Student: The target is a transporter from Pseudomonadota, or possibly one domain of it: MIGDANGTIEMNVGTANTLTIPPNSSVAFPISTVINFTQLGAGQTTVTAGVGVTLRNRNGLKTAGQYAMGTLYKRGTDEWVVGGDVSP

The starting nanobody, numbered sequentially along its chain, is: QVQLQESGGGLVQAGGSLRLSCAASERTSGIPYMGWFRQAPGREREFLAQISWSGSSTYYAESVKDRTTISRDNAKNTVYLEMNNLNADDTGIYFCAATRFFSDEPGSFFQYWGQGTQVTVSS

Folding the sequences together gives this model.
């Protein structure tokens, strides 16, 4: 089938952990890239900016609980927006 | 976008060996890790092994480390899994996986998955 438009990040970790958004110099995702993530394990994931990366968010950067889903949106070279089932 | 295709599955005798291949649809230079998982019917997907892009860092699940080798051929954009001394508990669908995201926890944060290849171990 499509085999994949996105490549959802599966965070299957039992303890608190971090998902680091890399700078463009490390991984050059195209502008307008959208990447979904889902917390499969019991551990809360905090989305964290890599060096030089600006993160924008409305409701926080931590997954709200097991099976929470969210989205990373690359708006600029080193600027990402984070949304979804996230909390402070 | 990464597409992964596994091959090399099939029927294997107990005590035998398997060698699986995973071809990637594009260059893997921006992918820090590739790995292998498996899933028996009714069970959760199980991490087996992962390898860094350079091939210098490998990690194996404790349950299979003594009989498993992961390797890669960057010229072919291919990752291999070899496993020896197979038994019935090794029966399942074997999946290749990849991620562009670093994780301190092996087997975590994988984002691209192949369709899987069936391995059946006969006794």
């Amino acid at each position: 089938m499509i085999g994949d438009a996105n490549g959802t990040i599966e965070m299957n970790v039992g303890t608190a952990n971090t998902l680091t958004i890399p700078p463009n110099s490390s991984v050059a995702f195209p502008i307008s890239t959208v990447i979904n993530f889902t917390q499969l394990g019991a551990g809360q994931t905090t989305v964290t900016a890599g060096v030089g990366v600006t993160l924008r968010n409305r409701n926080g950067l931590k997954t709200a609980g097991q099976y929470a889903m969210g989205t990373l949106y690359k708006r600029g070279t080193d600027e990402w927006v984070v949304g979804g089932d996230v909390s402070p | 976008q990464v597409q992964l295709q596994e091959s090399g599955g099939g029927l294997v005798q107990a005590g035998g060996s398997l060698r699986l291949s995973c071809a990637a649809s594009e260059r893997t230079s921006g992918i820090p890790y590739m790995g292998w998982f498996r899933q028996a019917p009714g069970r959760e997907r199980e991490f087996l092994a992962q390898i860094s892009w350079s091939g210098s860092s490998t990690y194996y699940a404790e349950s299979v480390k003594d009989r498993t080798t992961i390797s890669r051929d960057n010229a072919k954009n291919t990752v291999y899994l070899e496993m020896n001394n197979l038994n019935a508990d090794d029966t399942g669908i074997y999946f290749c996986a990849a991620t562009r995201f670093f994780s301190d926890e092996p087997g975590s944060f994988f984002q691209y998955w192949g369709q899987g290849t069936q391995v059946t171990v006969s006794s």

Tutor: Every structure and binding outcome here is computed, and none is measured.

Student: What does Phe109→Tyr/Gln111→Thr do in the binder's CDR3? Phe109 packs against target Ile9, Met11, Thr18 and Leu19, while Gln111 touches Ile9 and hydrogen-bonds to Gly7's backbone.

Tutor: Predicted binding is sharply reduced, and no reliable pose emerges. A hydroxyl may suit that greasy patch poorly, or threonine may fall short of Gly7.

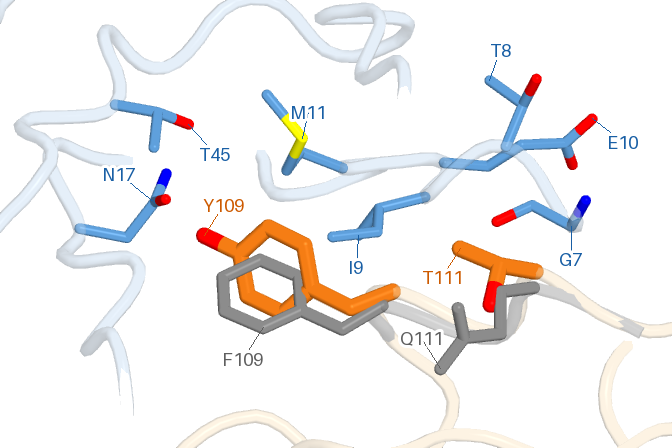
Phe109→Tyr/Gln111→Thr overlaid on the earlier pose near target Gly7, Ile9 and Met11, with old side chains gray, new ones orange and target residues blue. Only one of the repeated predictions is pictured each time, with dashes for its possible hydrogen bonds; the text counts only contacts that most of the models share.

Student: And Phe101→Leu/Tyr112→His? Phe101 sits among target Ile9, Leu19, Pro22, Phe29, Ile35 and Leu72, and Tyr112 rests on Gly7.

Tutor: This mutant is much less likely to bind, by the model, and its placement is uncertain. Leucine may underfill that hydrophobic pocket, though histidine could share the blame.

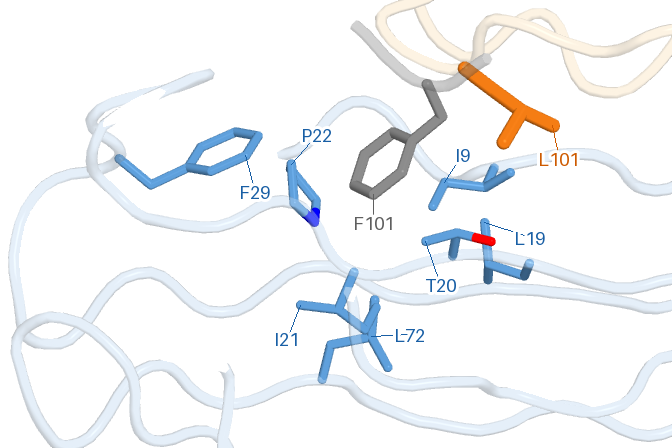
Phe101→Leu overlaid on the earlier pose, with target Ile9, Leu19 and Phe29.

Student: What about Phe101→Tyr/Ser108→Gly/Phe109→Leu/Tyr112→Asp? Besides those aromatic positions, it changes Ser108, which grazes target Glu10, Asn12 and Val13.

Tutor: The modelled interaction gets far weaker, with no dependable pose. Burying a hydroxyl at 101 could be costly, but the mutations cannot be separated.

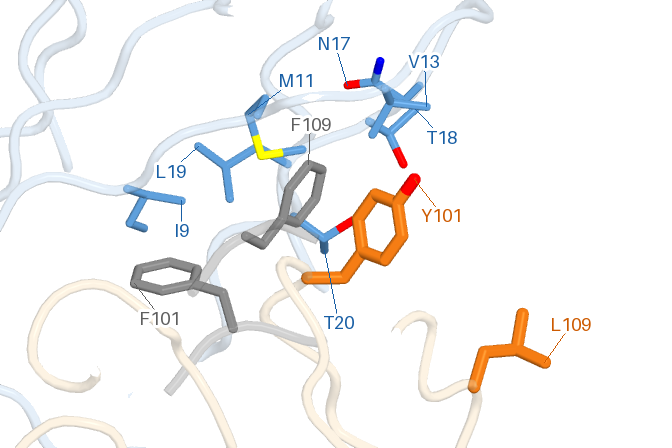
Phe101→Tyr/Phe109→Leu with target Ile9, Met11 and Leu19.

Student: Suppose Phe101→Ser is the only change, in that same pocket?

Tutor: It is expected to be a much weaker binder, and it finds no convincing position. A small polar side chain presumably leaves the pocket empty, so the ring seems to be an anchor.

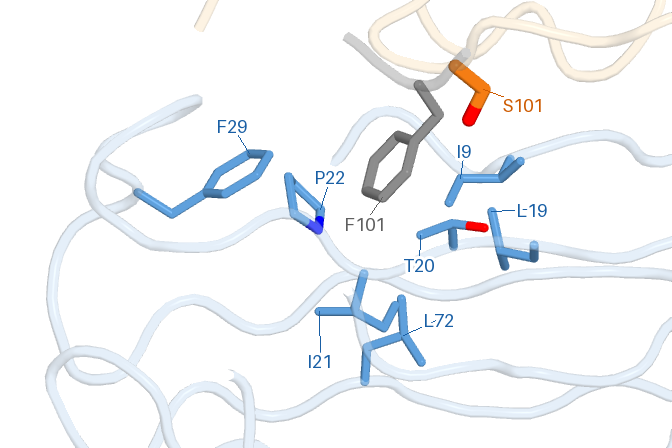
Phe101→Ser overlaid on the earlier pose, with target Leu19, Pro22 and Leu72.

Student: How about Asp104→Ser, at a CDR3 residue with no lasting target contact?

Tutor: Predicted binding falls steeply, and the pose becomes unreliable. The contacts don't explain it; perhaps aspartate helps shape this version of the loop.

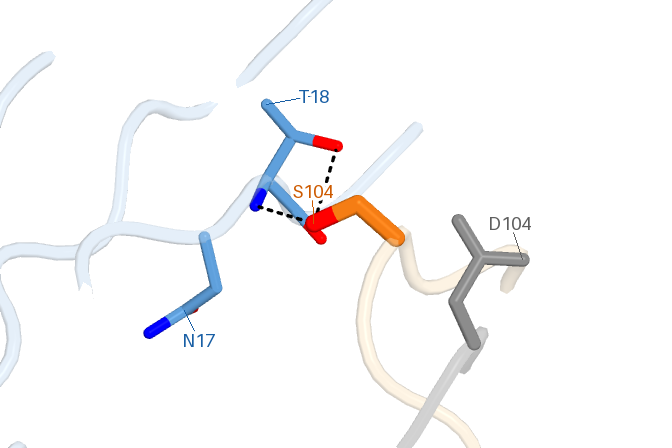
Asp104→Ser with target Asn17 and Thr18.

Student: And Arg100→Ser/Ser108→Gln? Arg100 lies against target Val27 and Phe29, while Ser108 only brushes the stretch around Asn12.

Tutor: Predicted binding is essentially unchanged, so the starting design remains the running best. Ser100 keeps only Phe29, while Gln108 touches Val13 and bonds to Asn12's backbone. Binder Gln111 trades its Gly7 bond for one with Thr8. Gains and losses may cancel.

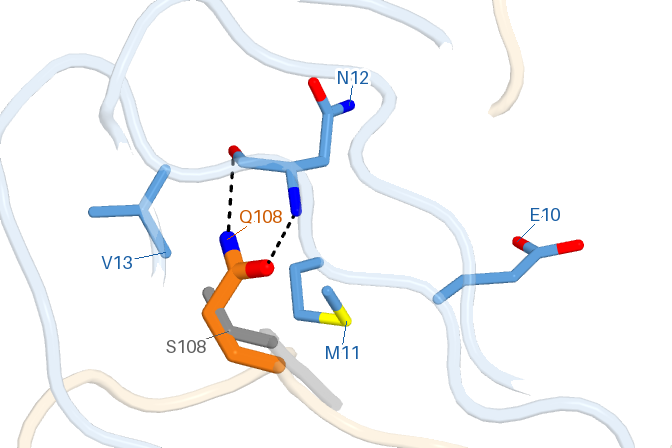
Ser108→Gln with target Glu10, Asn12 and Val13.

Student: What of Glu105→Asp/Phe110→Ile? Glu105 touches target Val13, and Phe110 pairs backbone to backbone with Glu10.

Tutor: The modelled interaction gets much stronger, and this becomes the running best. Both contacts persist, while target Glu10 swaps a salt bridge with framework Arg45 for a hydrogen bond with Trp113. Isoleucine favors extended backbones and may steady the pairing, though Asp105 could also contribute.

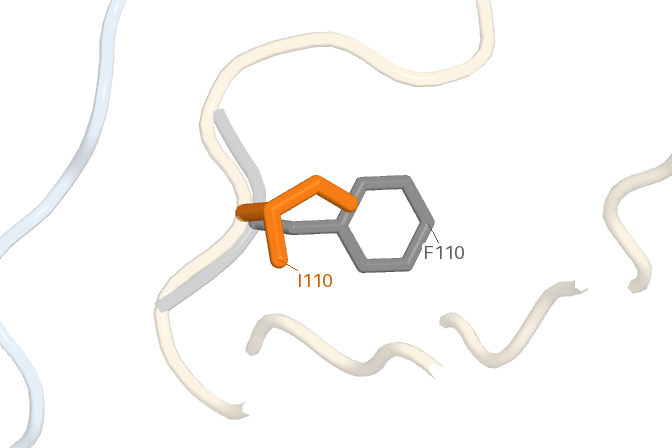
Phe110→Ile, with no target residue near enough to be drawn.

Student: From there, what does Asp105→Val/Ile110→Val do to the residues meeting target Val13 and Glu10?

Tutor: It is expected to be a far weaker binder. Both contacts survive, and binder Phe101 even adds Ile21, so the contacts offer no explanation. The loop may depend on aspartate's charge or isoleucine's extra bulk.

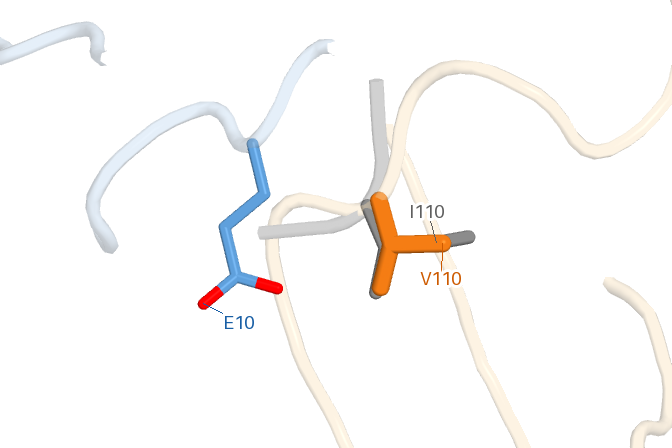
Ile110→Val with target Glu10.

Student: And Phe101→Leu/Tyr112→Phe, changing the pocket residue and the ring on target Gly7?

Tutor: Predicted binding is greatly reduced. Leu101 reaches the same pocket residues and Phe112 adds Ala5, but binder Trp113 loses its Glu10 bond. Leucine may touch the pocket walls without filling the space as a ring does.

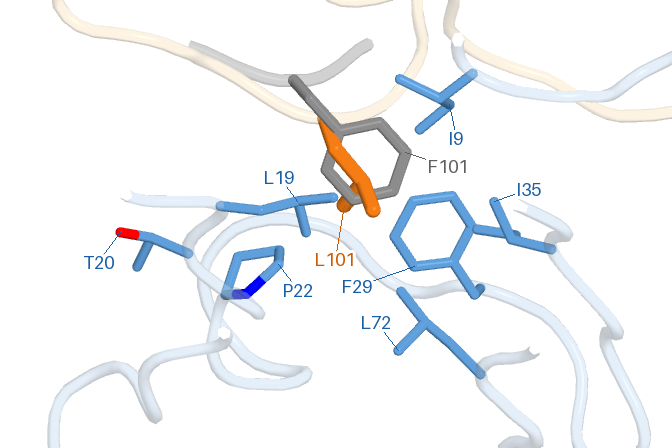
Phe101→Leu with target Ile9, Leu19, Phe29 and Ile35.

Student: What happens with Ser108→Ile/Phe109→Leu/Ile110→Arg/Tyr112→Leu? These binder residues run along the target, respectively near Asn12, on Met11 and its neighbours, paired with Glu10, and on Gly7.

Tutor: By the model, it is far less likely to bind, and no trustworthy pose appears. So many changes may disturb the backbone pairing, but none can be singled out.

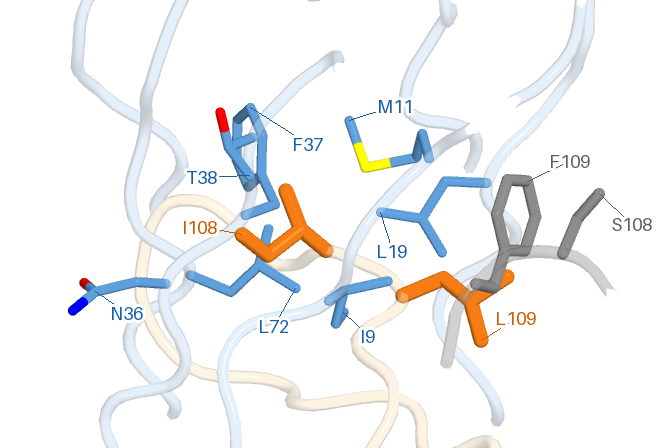
Phe109→Leu/Ser108→Ile overlaid on the earlier pose, with target Ile9, Met11 and Phe37.

Student: What about Ile110→Leu alone, where the binder's backbone bonds to target Glu10?

Tutor: The modelled interaction gets dramatically weaker and loses any well-defined pose. The side chains are isomers, so shape seems to matter. Isoleucine's branch next to the backbone may hold the loop in a way leucine cannot.

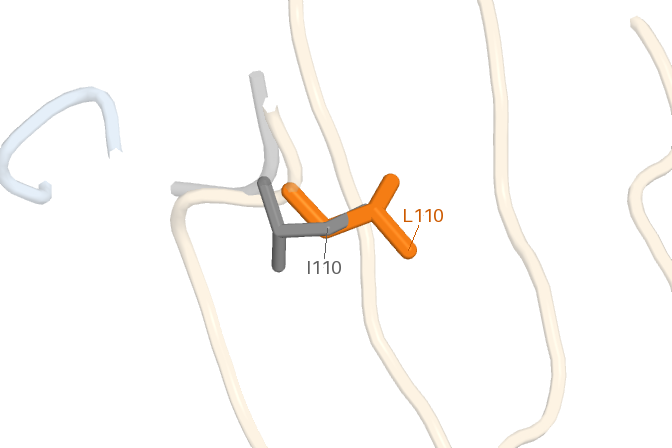
Ile110→Leu overlaid on the earlier pose, with no target residue close enough to show.

Student: And Ser108→Gly/Tyr112→Phe? Ser108 still skims target Glu10, Asn12 and Val13, and Tyr112 lies on Gly7.

Tutor: Predicted binding is improved, giving a new running best. Gly108 forms a backbone hydrogen bond with Asn12, and Phe112 spreads over Ala5, Asn6 and Gly7. Glycine's flexibility may let the pairing extend. Phe112's presence here also points toward Leu101 as the trouble when those two came together.

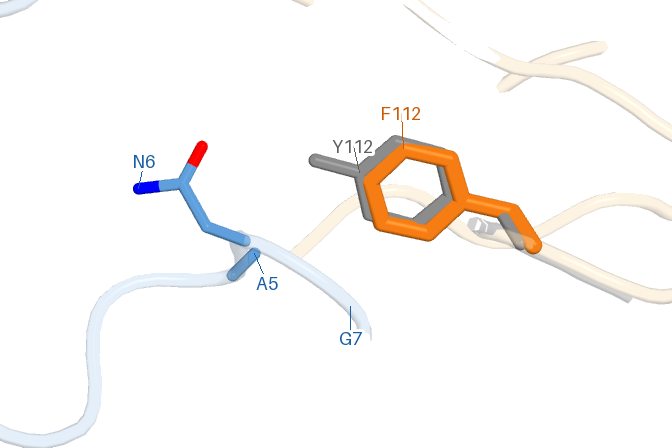
Tyr112→Phe with target Ala5, Asn6 and Gly7.

Student: What does Gly108→Ser/Ile110→Phe do? It restores the starting residues where the backbone pairs with target Asn12 and Glu10.

Tutor: This mutant is expected to be a much weaker binder. Ser108 still bonds to Asn12, though no longer backbone to backbone. Phe110 keeps Glu10, and binder Phe109 also bonds there, but Phe101 loses Pro22, Phe109 loses Asn17 and Gln111 loses its Gly7 bond. The loop probably seats differently.

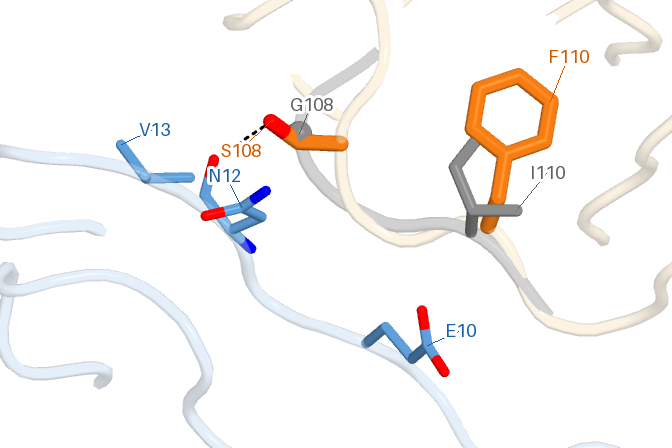
Gly108→Ser/Ile110→Phe with target Glu10, Asn12 and Val13.

Student: How about Gly30→Ser/Trp53→Arg/Asp104→Ser/Phe109→Ala? Gly30 in CDR1, Trp53 in CDR2 and Asp104 make no consistent contact, while Phe109 covers target Ile9, Met11 and Asn17 through Leu19.

Tutor: It is more likely to bind, by the model, and becomes the running best. Ser30 stays out of contact and Ala109 makes only glancing ones, but Arg53 bonds to the backbone of target Ser26. Ser104 hydrogen-bonds to Thr18 through backbone and side chain, and binder Phe102 pairs with Thr20's backbone.

Removing the ring at 109 may let CDR3 settle along that target strand. No single mutation earns the credit, but Ser104 alone sharply reduced predicted binding in the starting design, so its effect seems to depend on context.

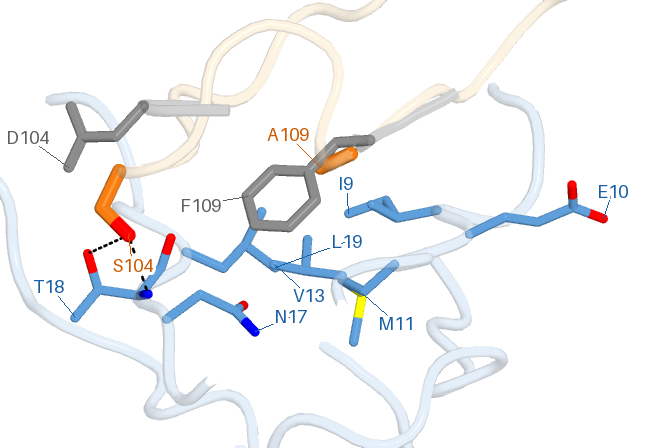
Phe109→Ala/Asp104→Ser with target Ile9, Met11, Thr18 and Leu19.

Student: And Pro32→Ile, where CDR1 touches target Val27?

Tutor: The modelled interaction gets stronger, so this mutation joins the running best. Ile32 contacts both Val27 and Pro22, probably covering that nonpolar patch more fully. Binder Phe102 also reaches Pro22 and Arg53 adds a bond to Ser26's side chain, although Arg100 leaves Val27 and Ser104 gives up its bond to Thr18's side chain.

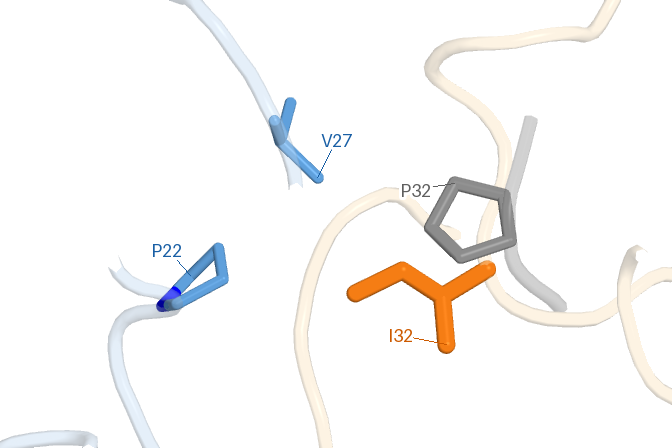
Pro32→Ile with target Pro22 and Val27.

Student: What about Ser103→Arg, at a CDR3 residue that hardly meets target Thr18?

Tutor: Predicted binding is reduced. Arg103 makes no closer contact, and although binder Ser104 regains its Thr18 bond, Gln111 shifts from Gly7 to Asn6. The long charged side chain may nudge the loop without finding a partner.

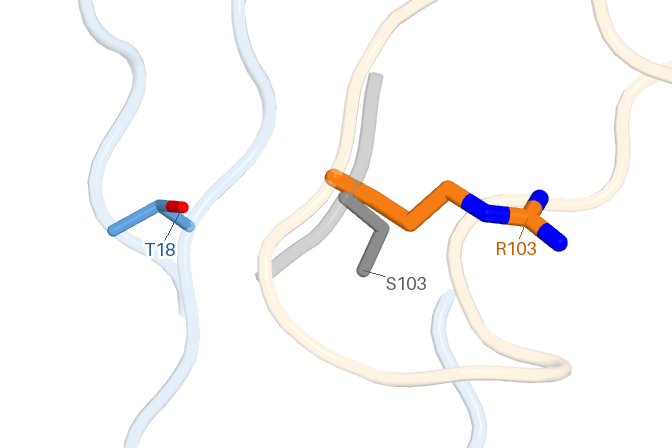
Ser103→Arg with target Thr18.

Student: And Phe102→Tyr? Phe102 pairs with the backbone of target Thr20 and lies against Thr20 and Pro22.

Tutor: The modelled interaction stays about as strong, so Phe102 is kept. Tyrosine preserves those contacts and adds a hydrogen bond to Ser26, which may only replace one with water.

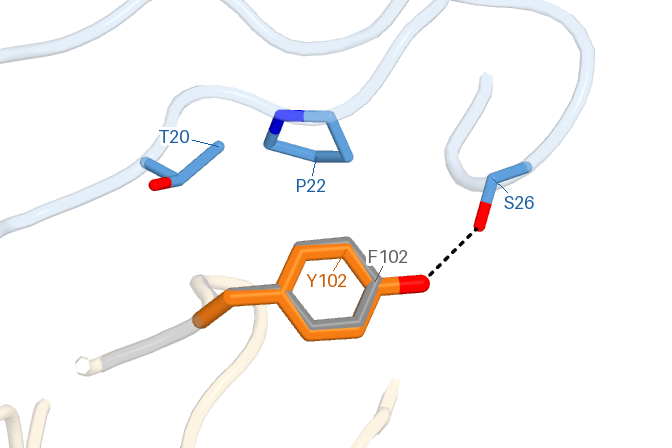
Phe102→Tyr with target Thr20, Pro22 and Ser26.

Student: What does Arg53→Lys/Phe101→His do? Arg53 bonds to target Ser26, and Phe101 fills the hydrophobic pocket, now including Ile21.

Tutor: It is much less likely to bind, by the model, with no settled pose. Histidine is probably too polar for the pocket, and lysine may not reproduce arginine's bonds.

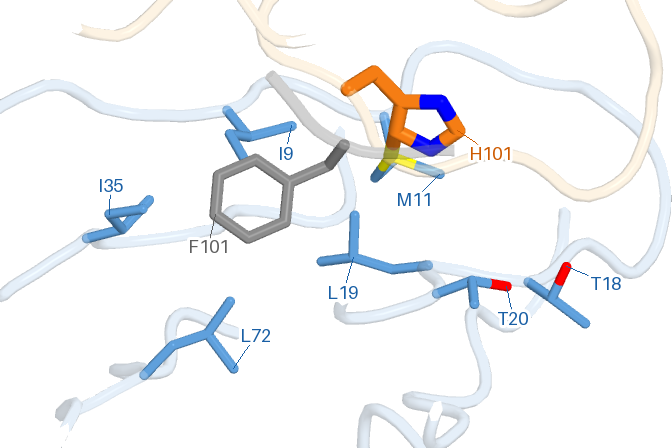
Phe101→His with target Ile9, Leu19, Ile35 and Leu72.

Student: Which design comes out best overall?

Tutor: The one completed by Pro32→Ile, which also carries Gly30→Ser/Trp53→Arg/Asp104→Ser/Glu105→Asp/Ser108→Gly/Phe109→Ala/Phe110→Ile/Tyr112→Phe. It has a confidently modelled interface and is expected to be a much stronger binder than the start.

Its sequence is: QVQLQESGGGLVQAGGSLRLSCAASERTSSIIYMGWFRQAPGREREFLAQISRSGSSTYYAESVKDRTTISRDNAKNTVYLEMNNLNADDTGIYFCAATRFFSSDPGGAIQFWGQGTQVTVSS

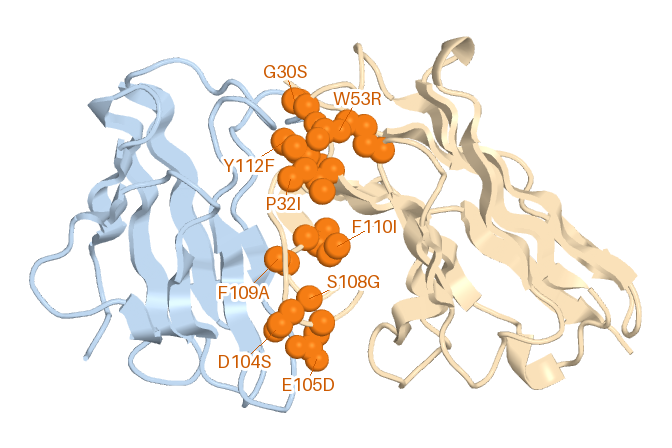
The whole final complex, with the target pale blue, the binder pale orange and side chains that differ from the start as orange spheres.

Student: So what does this target want from a binder?

Tutor: The predictions favor phenylalanine at binder position 101, in the hydrophobic pocket around target Ile9, Leu19, Phe29 and Ile35. They also favor CDR3 backbone pairing, with Ile110 on Glu10, Ser104 on Thr18, and phenylalanine or tyrosine at 102 on Thr20. Small residues at 108 and 109 accompany that arrangement and may make room for it.

Around that core, the favored design has nonpolar Ile32 on target Pro22 and Val27, Arg53 bonding to Ser26, Asp105 by Val13, Gln111 and Phe112 at Gly7, and Trp113 bonding to Glu10. Several arrived in groups, so their individual worth is uncertain.

The predictions argue against smaller or more polar residues at 101, arginine at 103 and leucine at 110, where valine and phenylalanine also appear in mutants with weaker predicted binding. Even a conservative swap can be costly when it seems to alter how the loop lies along the target's strands.